# Point mutations in a minibinder against a Nostoc toprim domain-containing protein

The binder covered a largely hydrophobic surface of a toprim domain-containing protein from Nostoc, where aromatic and aliphatic side chains from a strand lay beside an exposed helix. Basic residues, loops and another helical segment bordered this patch. The starting design, a helical minibinder of 67 residues, faced it mainly with its first and third helices.

Target sequence: MYLGSIPKRREGWFYFHLGGQPTDPVEKVVLLKSPIDAVSFAMLEYQLRGDVPPNRTLYMALDNPKSLPVEQLQHIPNLQVAFDSDDEGNAAARVVKELLPQSKRLKCKADDWNQQLIDYLKQKKQQLRQEQDLSL

Starting binder sequence: QKTIDVIIAIMELIQKLDEGEKNFEFRERMLDSLYEKAKELRPDDQENFEELLDDLRERIERRKRQQ

Here is the predicted structure of the unmutated complex.
Amino acid sequence: MYLGSIPKRREGWFYFHLGGQPTDPVEKVVLLKSPIDAVSFAMLEYQLRGDVPPNRTLYMALDNPKSLPVEQLQHIPNLQVAFDSDDEGNAAARVVKELLPQSKRLKCKADDWNQQLIDYLKQKKQQLRQEQDLSL
Amino acid sequence: QKTIDVIIAIMELIQKLDEGEKNFEFRERMLDSLYEKAKELRPDDQENFEELLDDLRERIERRKRQQ
């Protein structure tokens, strides 16, 4: 069965910002492996916090850790590495740690951040049914 | 503000796809609406979200051919 990767990110990055004002300096960066991971992670943070991040946050998906924009990231005090918890993601995280020692590893408990979001929303839905219409 | 609204709508589409929603015309209309919402974003964010929407369109087209 053909399922090739037809959409090519030839220059390598999918990214977006949340929080703060558009002119604020970026204070937090989250690195992920895929665009779906990035939007899933951001949505999970949104669900847990009840709002976008208070500070300007950049979410960036990278196919290849060697395309990492080290010069731009070396001054980011809150750099989180949220690759998948499999062998490939852990190896990529070690590459980032060597290049950017201030980085912190965030491991997903589920298979990936999309699944962790799904699990969270199901648990939240069950709690609302049991506790009557609590809005979160 | 507008970026989080696009993300919420994207996650709704992804959930419909994962649940096996079979109404291809409805899914295409959701996707078209997302492209329109993405036009309201900053240029860099618009380009990036349009690339993600292109990936989702291909996923929808694959499932259409499989029926």
């Amino acid at each position: 069965m053909y399922l090739g990767s037809i959409p090519k990110r030839r220059e390598g990055w999918f990214y977006f910002h949340l929080g703060g004002q558009p002119t604020d300096p970026v204070e937090k960066v989250v690195l992920l492996k895929s665009p779906i991971d990035a939007v899933s992670f951001a949505m999970l943070e949104y669900q847990l916090r009840g709002d976008v991040p208070p500070n300007r946050t950049l979410y960036m998906a990278l196919d290849n850790p060697k395309s990492l924009p080290v010069e731009q990231l070396q001054h980011i005090p809150n750099l989180q590495v949220a690759f998948d918890s499999d062998d490939e993601g852990n190896a990529a995280a070690r590459v980032v740690k060597e290049l950017l020692p201030q980085s912190k590893r965030l491991k997903c408990k589920a298979d990936d951040w999309n699944q962790q979001l799904i699990d969270y929303l199901k648990q939240k839905k069950q709690q609302l049914r049991q506790e009557q219409d609590l809005s979160l | 503000q507008k970026t989080i609204d696009v993300i919420i709508a994207i996650m709704e589409l992804i959930q419909k796809l994962d649940e096996g929603e079979k109404n291809f015309e409805f899914r295409e209309r959701m996707l078209d609406s997302l492209y329109e919402k993405a036009k309201e974003l900053r240029p860099d964010d618009q380009e990036n979200f349009e690339e993600l929407l292109d990936d989702l369109r291909e996923r929808i087209e694959r499932r259409k051919r499989q029926q």

All structures and effects on binding were computed, not measured, with each outcome reflecting how a predictive model judged the interface. Every mutant was made from and compared with the template, the best design up to that point. Mutations always refer to the binder.

## 1. D18M+N48L+D55Y

With D18M+N48L+D55Y, the modelled interface deteriorated sharply. In the binder's third helix, Leu48 lay against target Phe14 and Phe16 but lacked the hydrogen bond that Asn48 had made to the backbone of target Tyr15. Tyr55 exchanged a salt bridge with target Arg9 for contact with target Ile36, while Met18, in the first helix, found no stable partner. Binder Asp44 and Asp45 also lost contacts with the target strand. The added hydrophobic contacts apparently did not compensate, although no single mutation could be blamed.

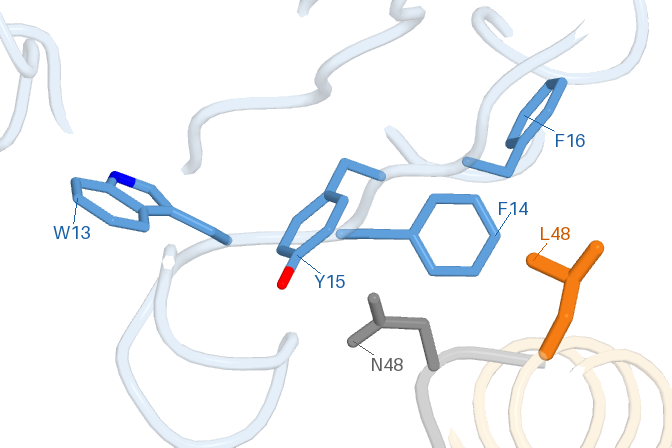
N48L beside target Phe14, Tyr15 and Phe16, with the old side chain gray, the new one orange and target residues blue. The close-ups each come from a single predicted structure, whose polar contacts are dashed; the discussion ignores those that don't recur across predictions.

## 2. N48K

N48K alone caused a large deterioration in the modelled interface. Lys48 rested on target Phe14 and Tyr15 without the backbone hydrogen bond. Binder Asp44 separated from target Tyr15, and binder Ile14 from target Ile36. A positive charge may have been poorly suited to this aromatic stretch, close to the target's Lys8 and Arg9.

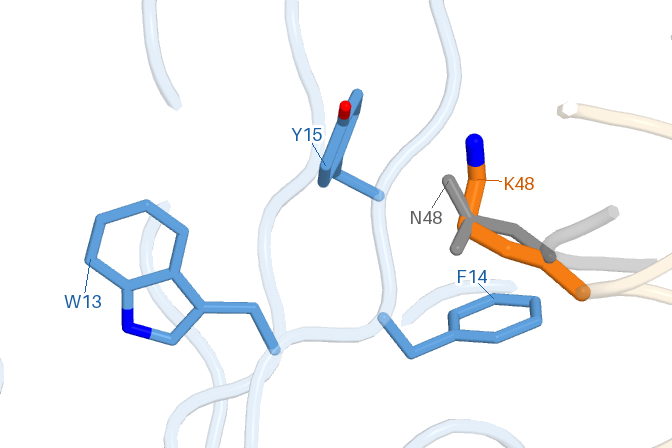
N48K with target Trp13, Phe14 and Tyr15.

## 3. E51D

E51D left the modelled interface essentially unchanged, and the template was kept. Glu51, in the binder's third helix, had lain against target Arg9, whereas the shorter aspartate made no lasting contact. That peripheral contact therefore seemed dispensable.

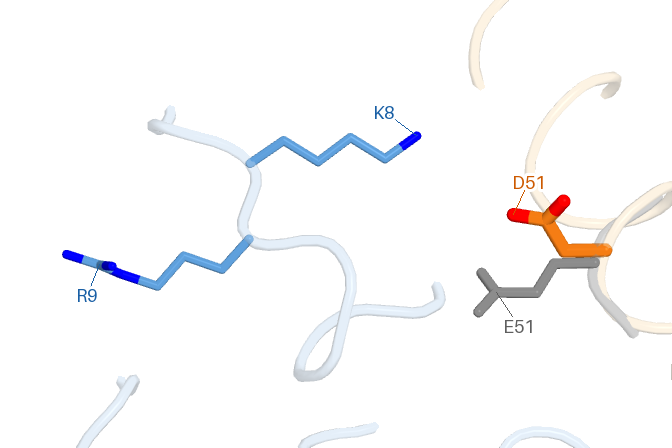
E51D near target Lys8 and Arg9.

## 4. I7M

The modelled interface deteriorated with I7M. Binder Ile7, in the first helix, had sat among target Phe16, Leu18 and Val39. Methionine kept these neighbours and also reached target Ala42 and Met43, but other contacts disappeared: binder Thr3 with target Phe16, binder Met11 with target Met43, and the hydrogen bond from binder Asp44 to target Tyr15. The longer side chain may have disturbed the seating of the helix.

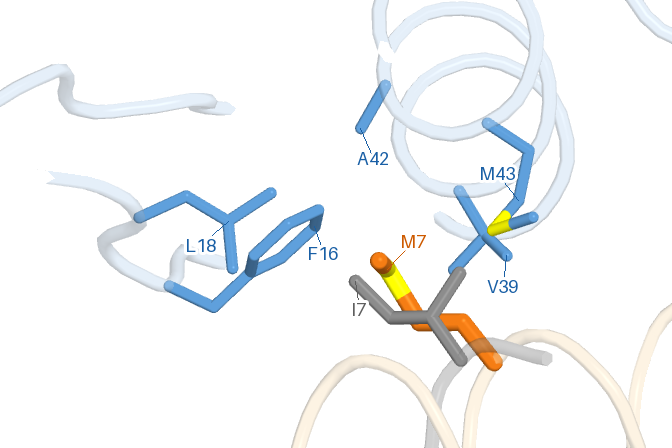
I7M among target Phe16, Leu18, Val39, Ala42 and Met43.

## 5. N48M

N48M made no appreciable difference to the modelled interface and was not retained. Like lysine, Met48 contacted target Phe14 and Tyr15, gave up the backbone hydrogen bond, and left binder Asp44 detached from target Tyr15. Those shared losses were thus unlikely to explain the N48K result by themselves. The comparison suggested that this site tolerated a long neutral side chain much better than a positive one.

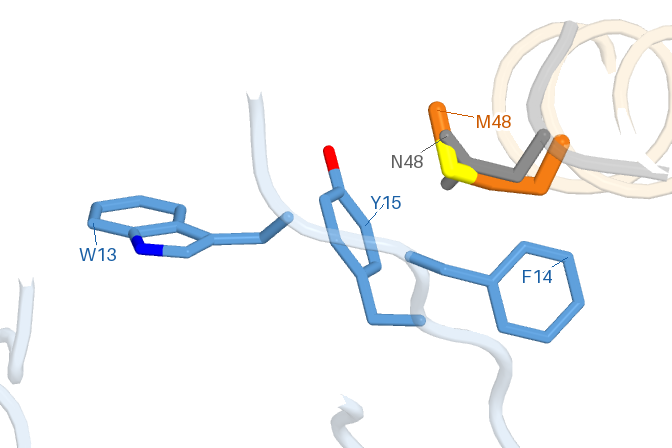
N48M with target Trp13, Phe14 and Tyr15.

## 6. I4V+F49L+E51K

I4V+F49L+E51K produced a severe deterioration of the modelled interface. The binder could no longer be placed reliably, so new contacts could not be assigned. In the template, binder Ile4 had touched target Leu18, Tyr46 and Val52, and binder Phe49 had covered target Phe14, Phe16 and Val39. Shrinking both hydrophobic residues while introducing a positive charge near target Arg9 plausibly accounted for the result, but the contributions were not separated.

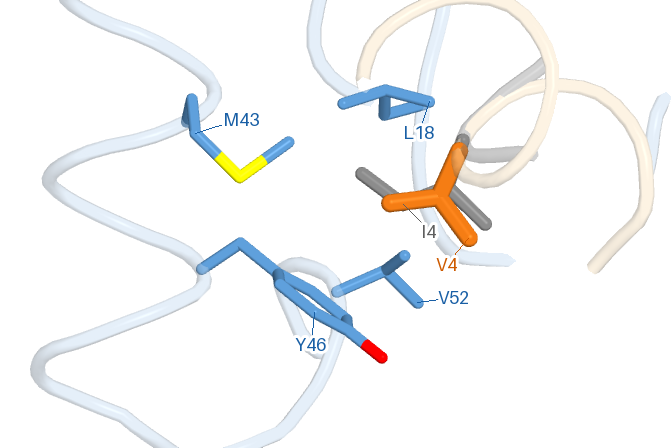
I4V beside target Leu18, Met43, Tyr46 and Val52.

## 7. D18R

D18R improved the modelled interface, and this mutant became the template. Asp18, in the binder's first helix, had only grazed target Asn114 and Ile118. Arginine formed hydrogen bonds with target Asn114 and Gln115 and lay against Ile118. Its length and hydrogen-bond donors probably suited a polar rim that aspartate could hardly reach.

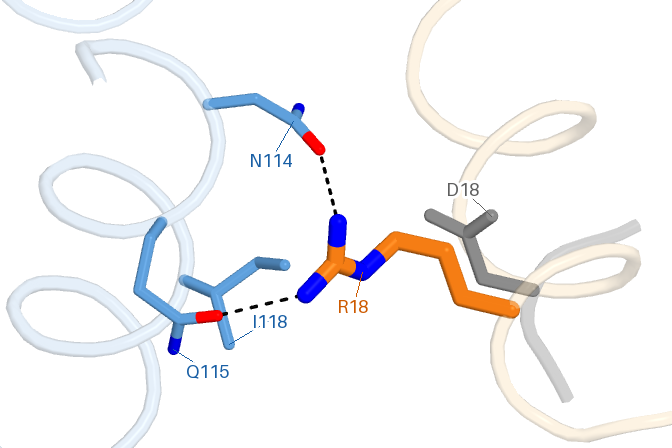
D18R facing target Asn114, Gln115 and Ile118.

## 8. I14D

Introducing I14D made the modelled interface deteriorate. Asp14, in the binder's first helix, gained a hydrogen bond to target Asn114 but lost the isoleucine's contact with target Ile36. The new bond presumably did not repay the cost of placing a charge beside a hydrophobic residue.

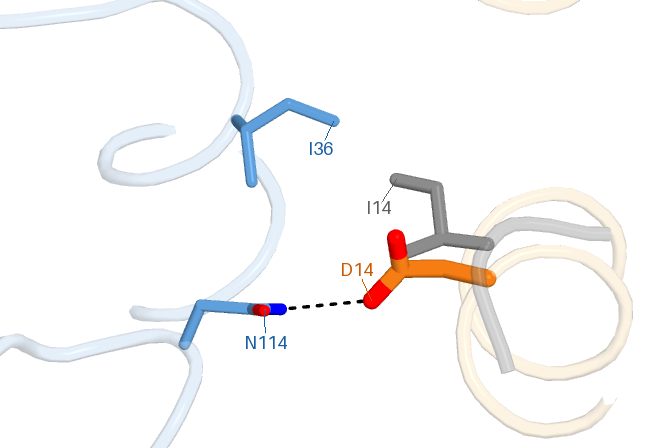
I14D with target Ile36 and Asn114.

## 9. R42E

The modelled interface improved with R42E, which was carried forward alongside D18R. Arg42, in a binder loop, had been close to the like-charged target Arg56. Glutamate formed a salt bridge with that arginine and rested on target Pro22. Binder Asp44 also gained a salt bridge with target Lys8, and binder Asp45 hydrogen-bonded to the backbone and side chain of target His17, although binder Ile8 lost touch with target Tyr46. Turning repulsion into attraction probably helped the neighbouring acidic residues settle against the target.

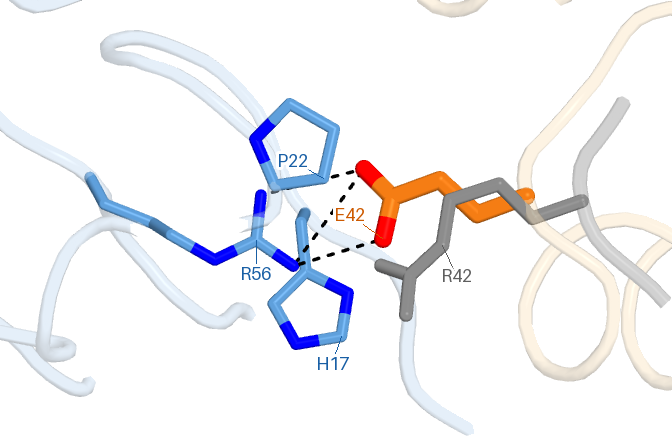
R42E near target His17, Pro22 and Arg56.

## 10. E42W

A marked deterioration of the modelled interface followed E42W. Tryptophan still contacted target Pro22 but could not form the salt bridge with target Arg56. Binder Asp44 lost its pairing with target Lys8, and binder Asp45 its bond to the target His17 backbone. Together with the preceding mutant, this suggested that the site rewarded a negative charge, beyond the mere removal of a positive one, although the bulk of tryptophan may also have interfered.

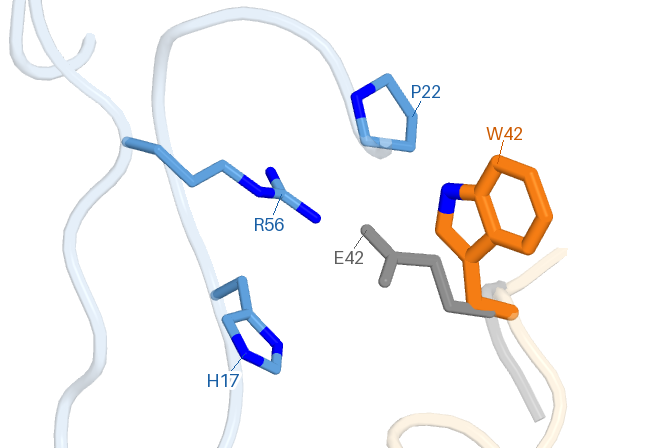
E42W near target His17, Pro22 and Arg56.

## 11. E51Q

With E51Q, the modelled interface neither improved nor deteriorated noticeably, so the template stood. Glutamine lay against target Arg9 as glutamate had. As with E51D, the result implied little dependence on the exact side chain at this edge, and here even the negative charge appeared optional.

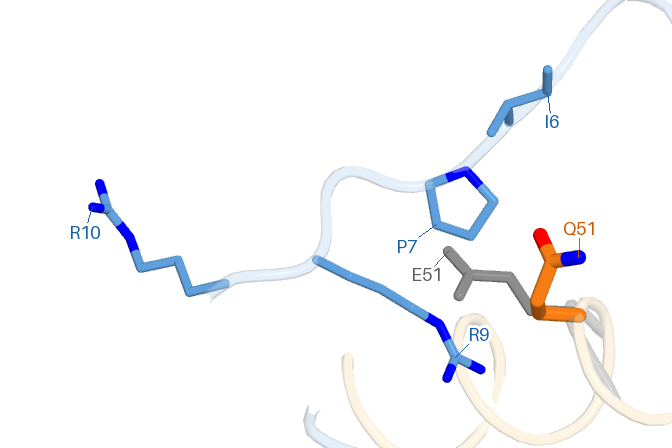
E51Q near target Pro7, Arg9 and Arg10.

## 12. Q1N+I4M+Q15R

Q1N+I4M+Q15R improved the modelled interface, and all three mutations entered the template. In the binder's first helix, Met4 preserved the isoleucine's contacts with target Leu18, Tyr46 and Val52 and extended to target Met43. At the binder's N terminus, Asn1 touched target Val52, whereas Gln1 had contacted target Leu18 and hydrogen-bonded to the target Gly19 backbone. Binder Gln15 had brushed target Ile118, but Arg15 had no persistent partner, and binder Ile7 lost contact with target Leu18. Fuller packing by Met4 was a plausible explanation, though that mutation was never tested alone.

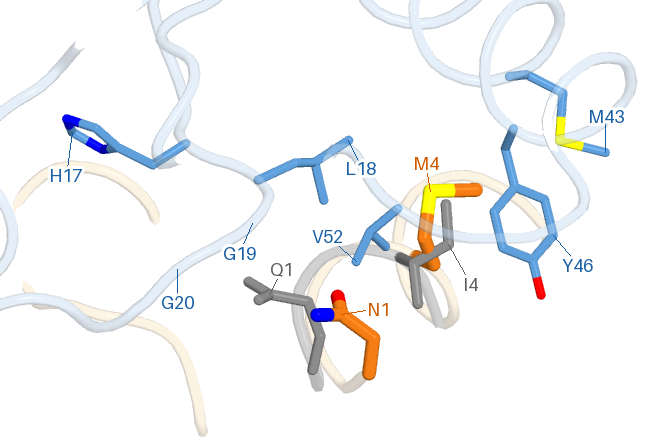
I4M and Q1N with target Leu18, Gly19, Met43, Tyr46 and Val52.

## 13. M11S

The modelled interface held roughly steady with M11S, and the mutation was not adopted. Met11, in the binder's first helix, had spanned target Val39, Ser40, Met43 and Leu117, whereas serine only skimmed this surface. Binder Ile7 shifted from target Val39 to Leu18, and binder Ile10 took up contact with target Val39. This rearrangement may have compensated, but the contacts did not fully explain why so much packing could be spared.

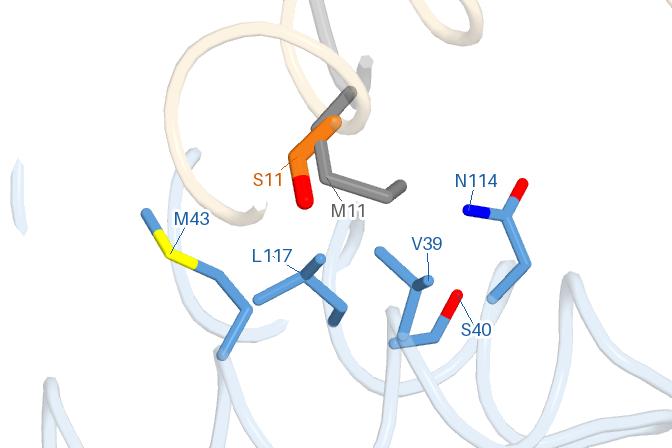
M11S opposite target Val39, Ser40, Met43 and Leu117.

## 14. N1L+E51T+L52F

Combining N1L+E51T+L52F led the modelled interface to deteriorate. Binder Leu1 lost the contact with target Val52, and Thr51 lost the salt bridge that Glu51 made with target Arg9 in this template. Phe52, in the third helix, kept the leucine's contacts with target Phe14 and Pro35 and added target Ile36, while binder Ile14 lost its contact with that residue. The ring may have displaced Ile14. Earlier tolerance at position 51 argued against the salt bridge as the sole cause, but the mutations were not isolated.

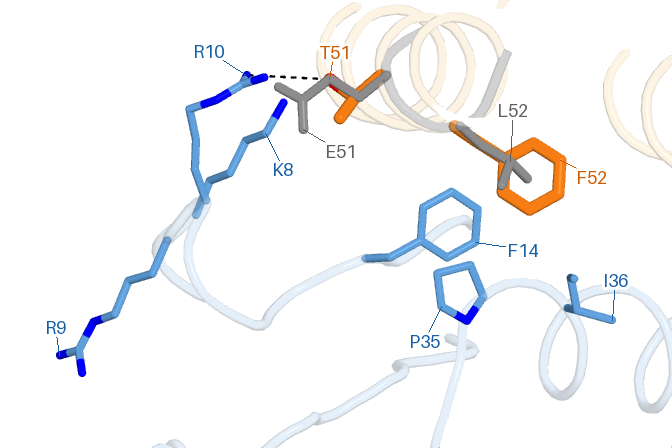
L52F and E51T with target Arg9, Phe14, Pro35 and Ile36.

## 15. I7Y+I14V+E47A

The modelled interface deteriorated greatly with I7Y+I14V+E47A. Binder Tyr7 contacted target Phe16 and Leu18 and hydrogen-bonded to the target His17 backbone, but left target Val39 and Met43. Binder Val14 still touched target Ile36. Ala47, in the third helix, removed the salt bridge between binder Glu47 and target Lys8, and binder Arg18 lost its bond to target Gln115. Excess bulk at position 7 would agree with the I7M result, though the other mutations may have contributed.

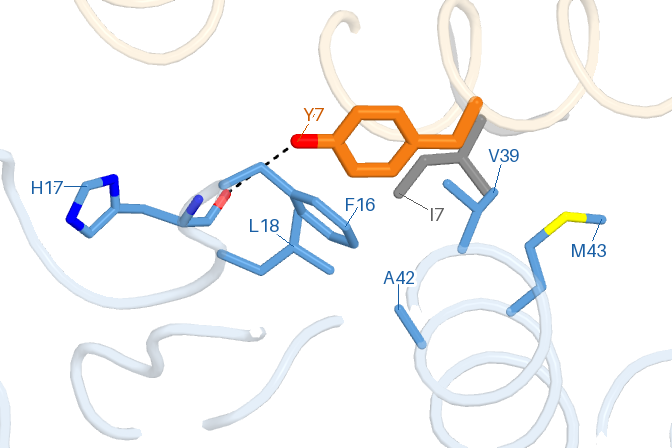
I7Y among target Phe16, His17, Leu18, Val39 and Met43.

## 16. I10H

I10H resulted in a deterioration of the modelled interface. Ile10, in the binder's first helix, had made only glancing contact with target Val39, and histidine was similarly loose against target Ile36 and Val39. However, binder Met11 lost target Met43 and Leu117, and binder Ile14 lost target Ile36. The polar ring may have acted indirectly, by unsettling the adjacent hydrophobic face.

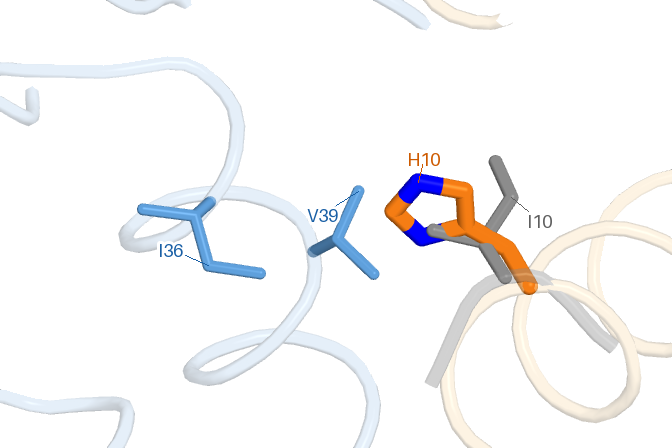
I10H near target Ile36 and Val39.

## 17. I7V+E19Q+E47R

I7V+E19Q+E47R left the modelled interface about as it was, and the template was retained. Binder Val7 preserved the contacts with target Phe16, Val39 and Met43, consistent with a preference for compact, branched side chains. Binder position 19, in the first helix, stayed clear of the target. Binder Arg47 touched target Lys8 without a salt bridge, suggesting that this pairing was not essential, although the mutations could have offset one another.

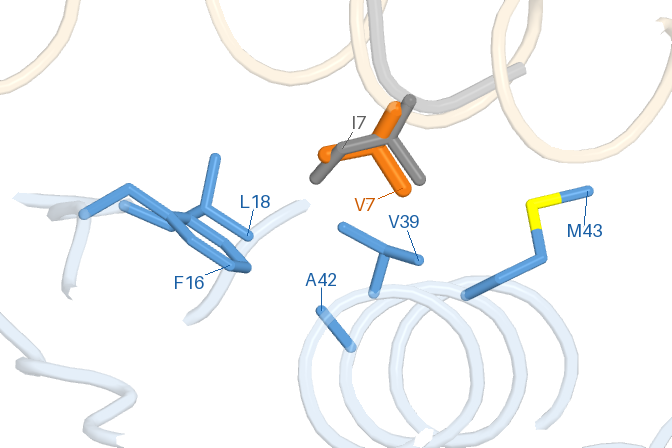
I7V among target Phe16, Leu18, Val39, Ala42 and Met43.

## Final design and preferences of the target

The best design was mutant 12, carrying Q1N+I4M+Q15R+D18R+R42E relative to the start. Its modelled interface was greatly improved over that of the starting design and was predicted with confidence.

Final binder sequence: NKTMDVIIAIMELIRKLREGEKNFEFRERMLDSLYEKAKELEPDDQENFEELLDDLRERIERRKRQQ

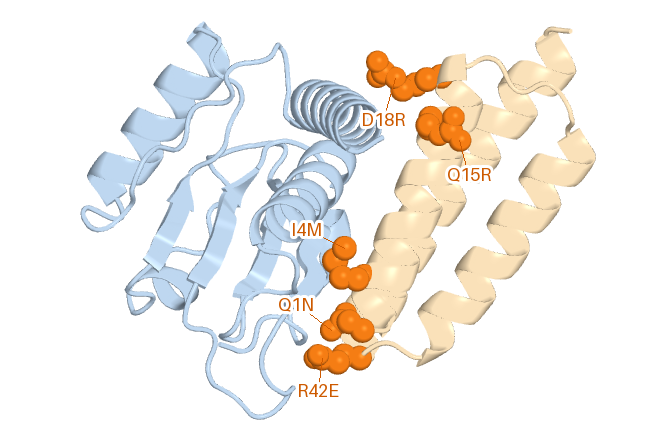
The final complex, with the target pale blue, the binder pale orange and side chains that differ from the start shown as orange spheres.

The predictions favoured a hydrophobic first helix fitted to the target's central patch. This meant a compact, branched residue at binder position 7, nonpolar residues at 10 and 14, and Met4, as part of a combined change, against target Leu18, Met43, Tyr46 and Val52. Binder Phe49 and Leu52 covered target Phe14 from the third helix, though neither was varied alone. At the margins, the clearest predicted gains came from a long hydrogen-bond donor, Arg18, facing target Asn114 and Gln115, and an acid, Glu42, facing target Arg56. Binder Asp44 and Asp45 supplied hydrogen bonds to target Tyr15 and His17.

Binder position 48 accepted neutral asparagine or methionine, and positions 11 and 51 tolerated the single substitutions tried. The predictions disfavoured larger side chains at binder position 7, histidine at 10, aspartate at 14, arginine or tryptophan at 42, and lysine at 48.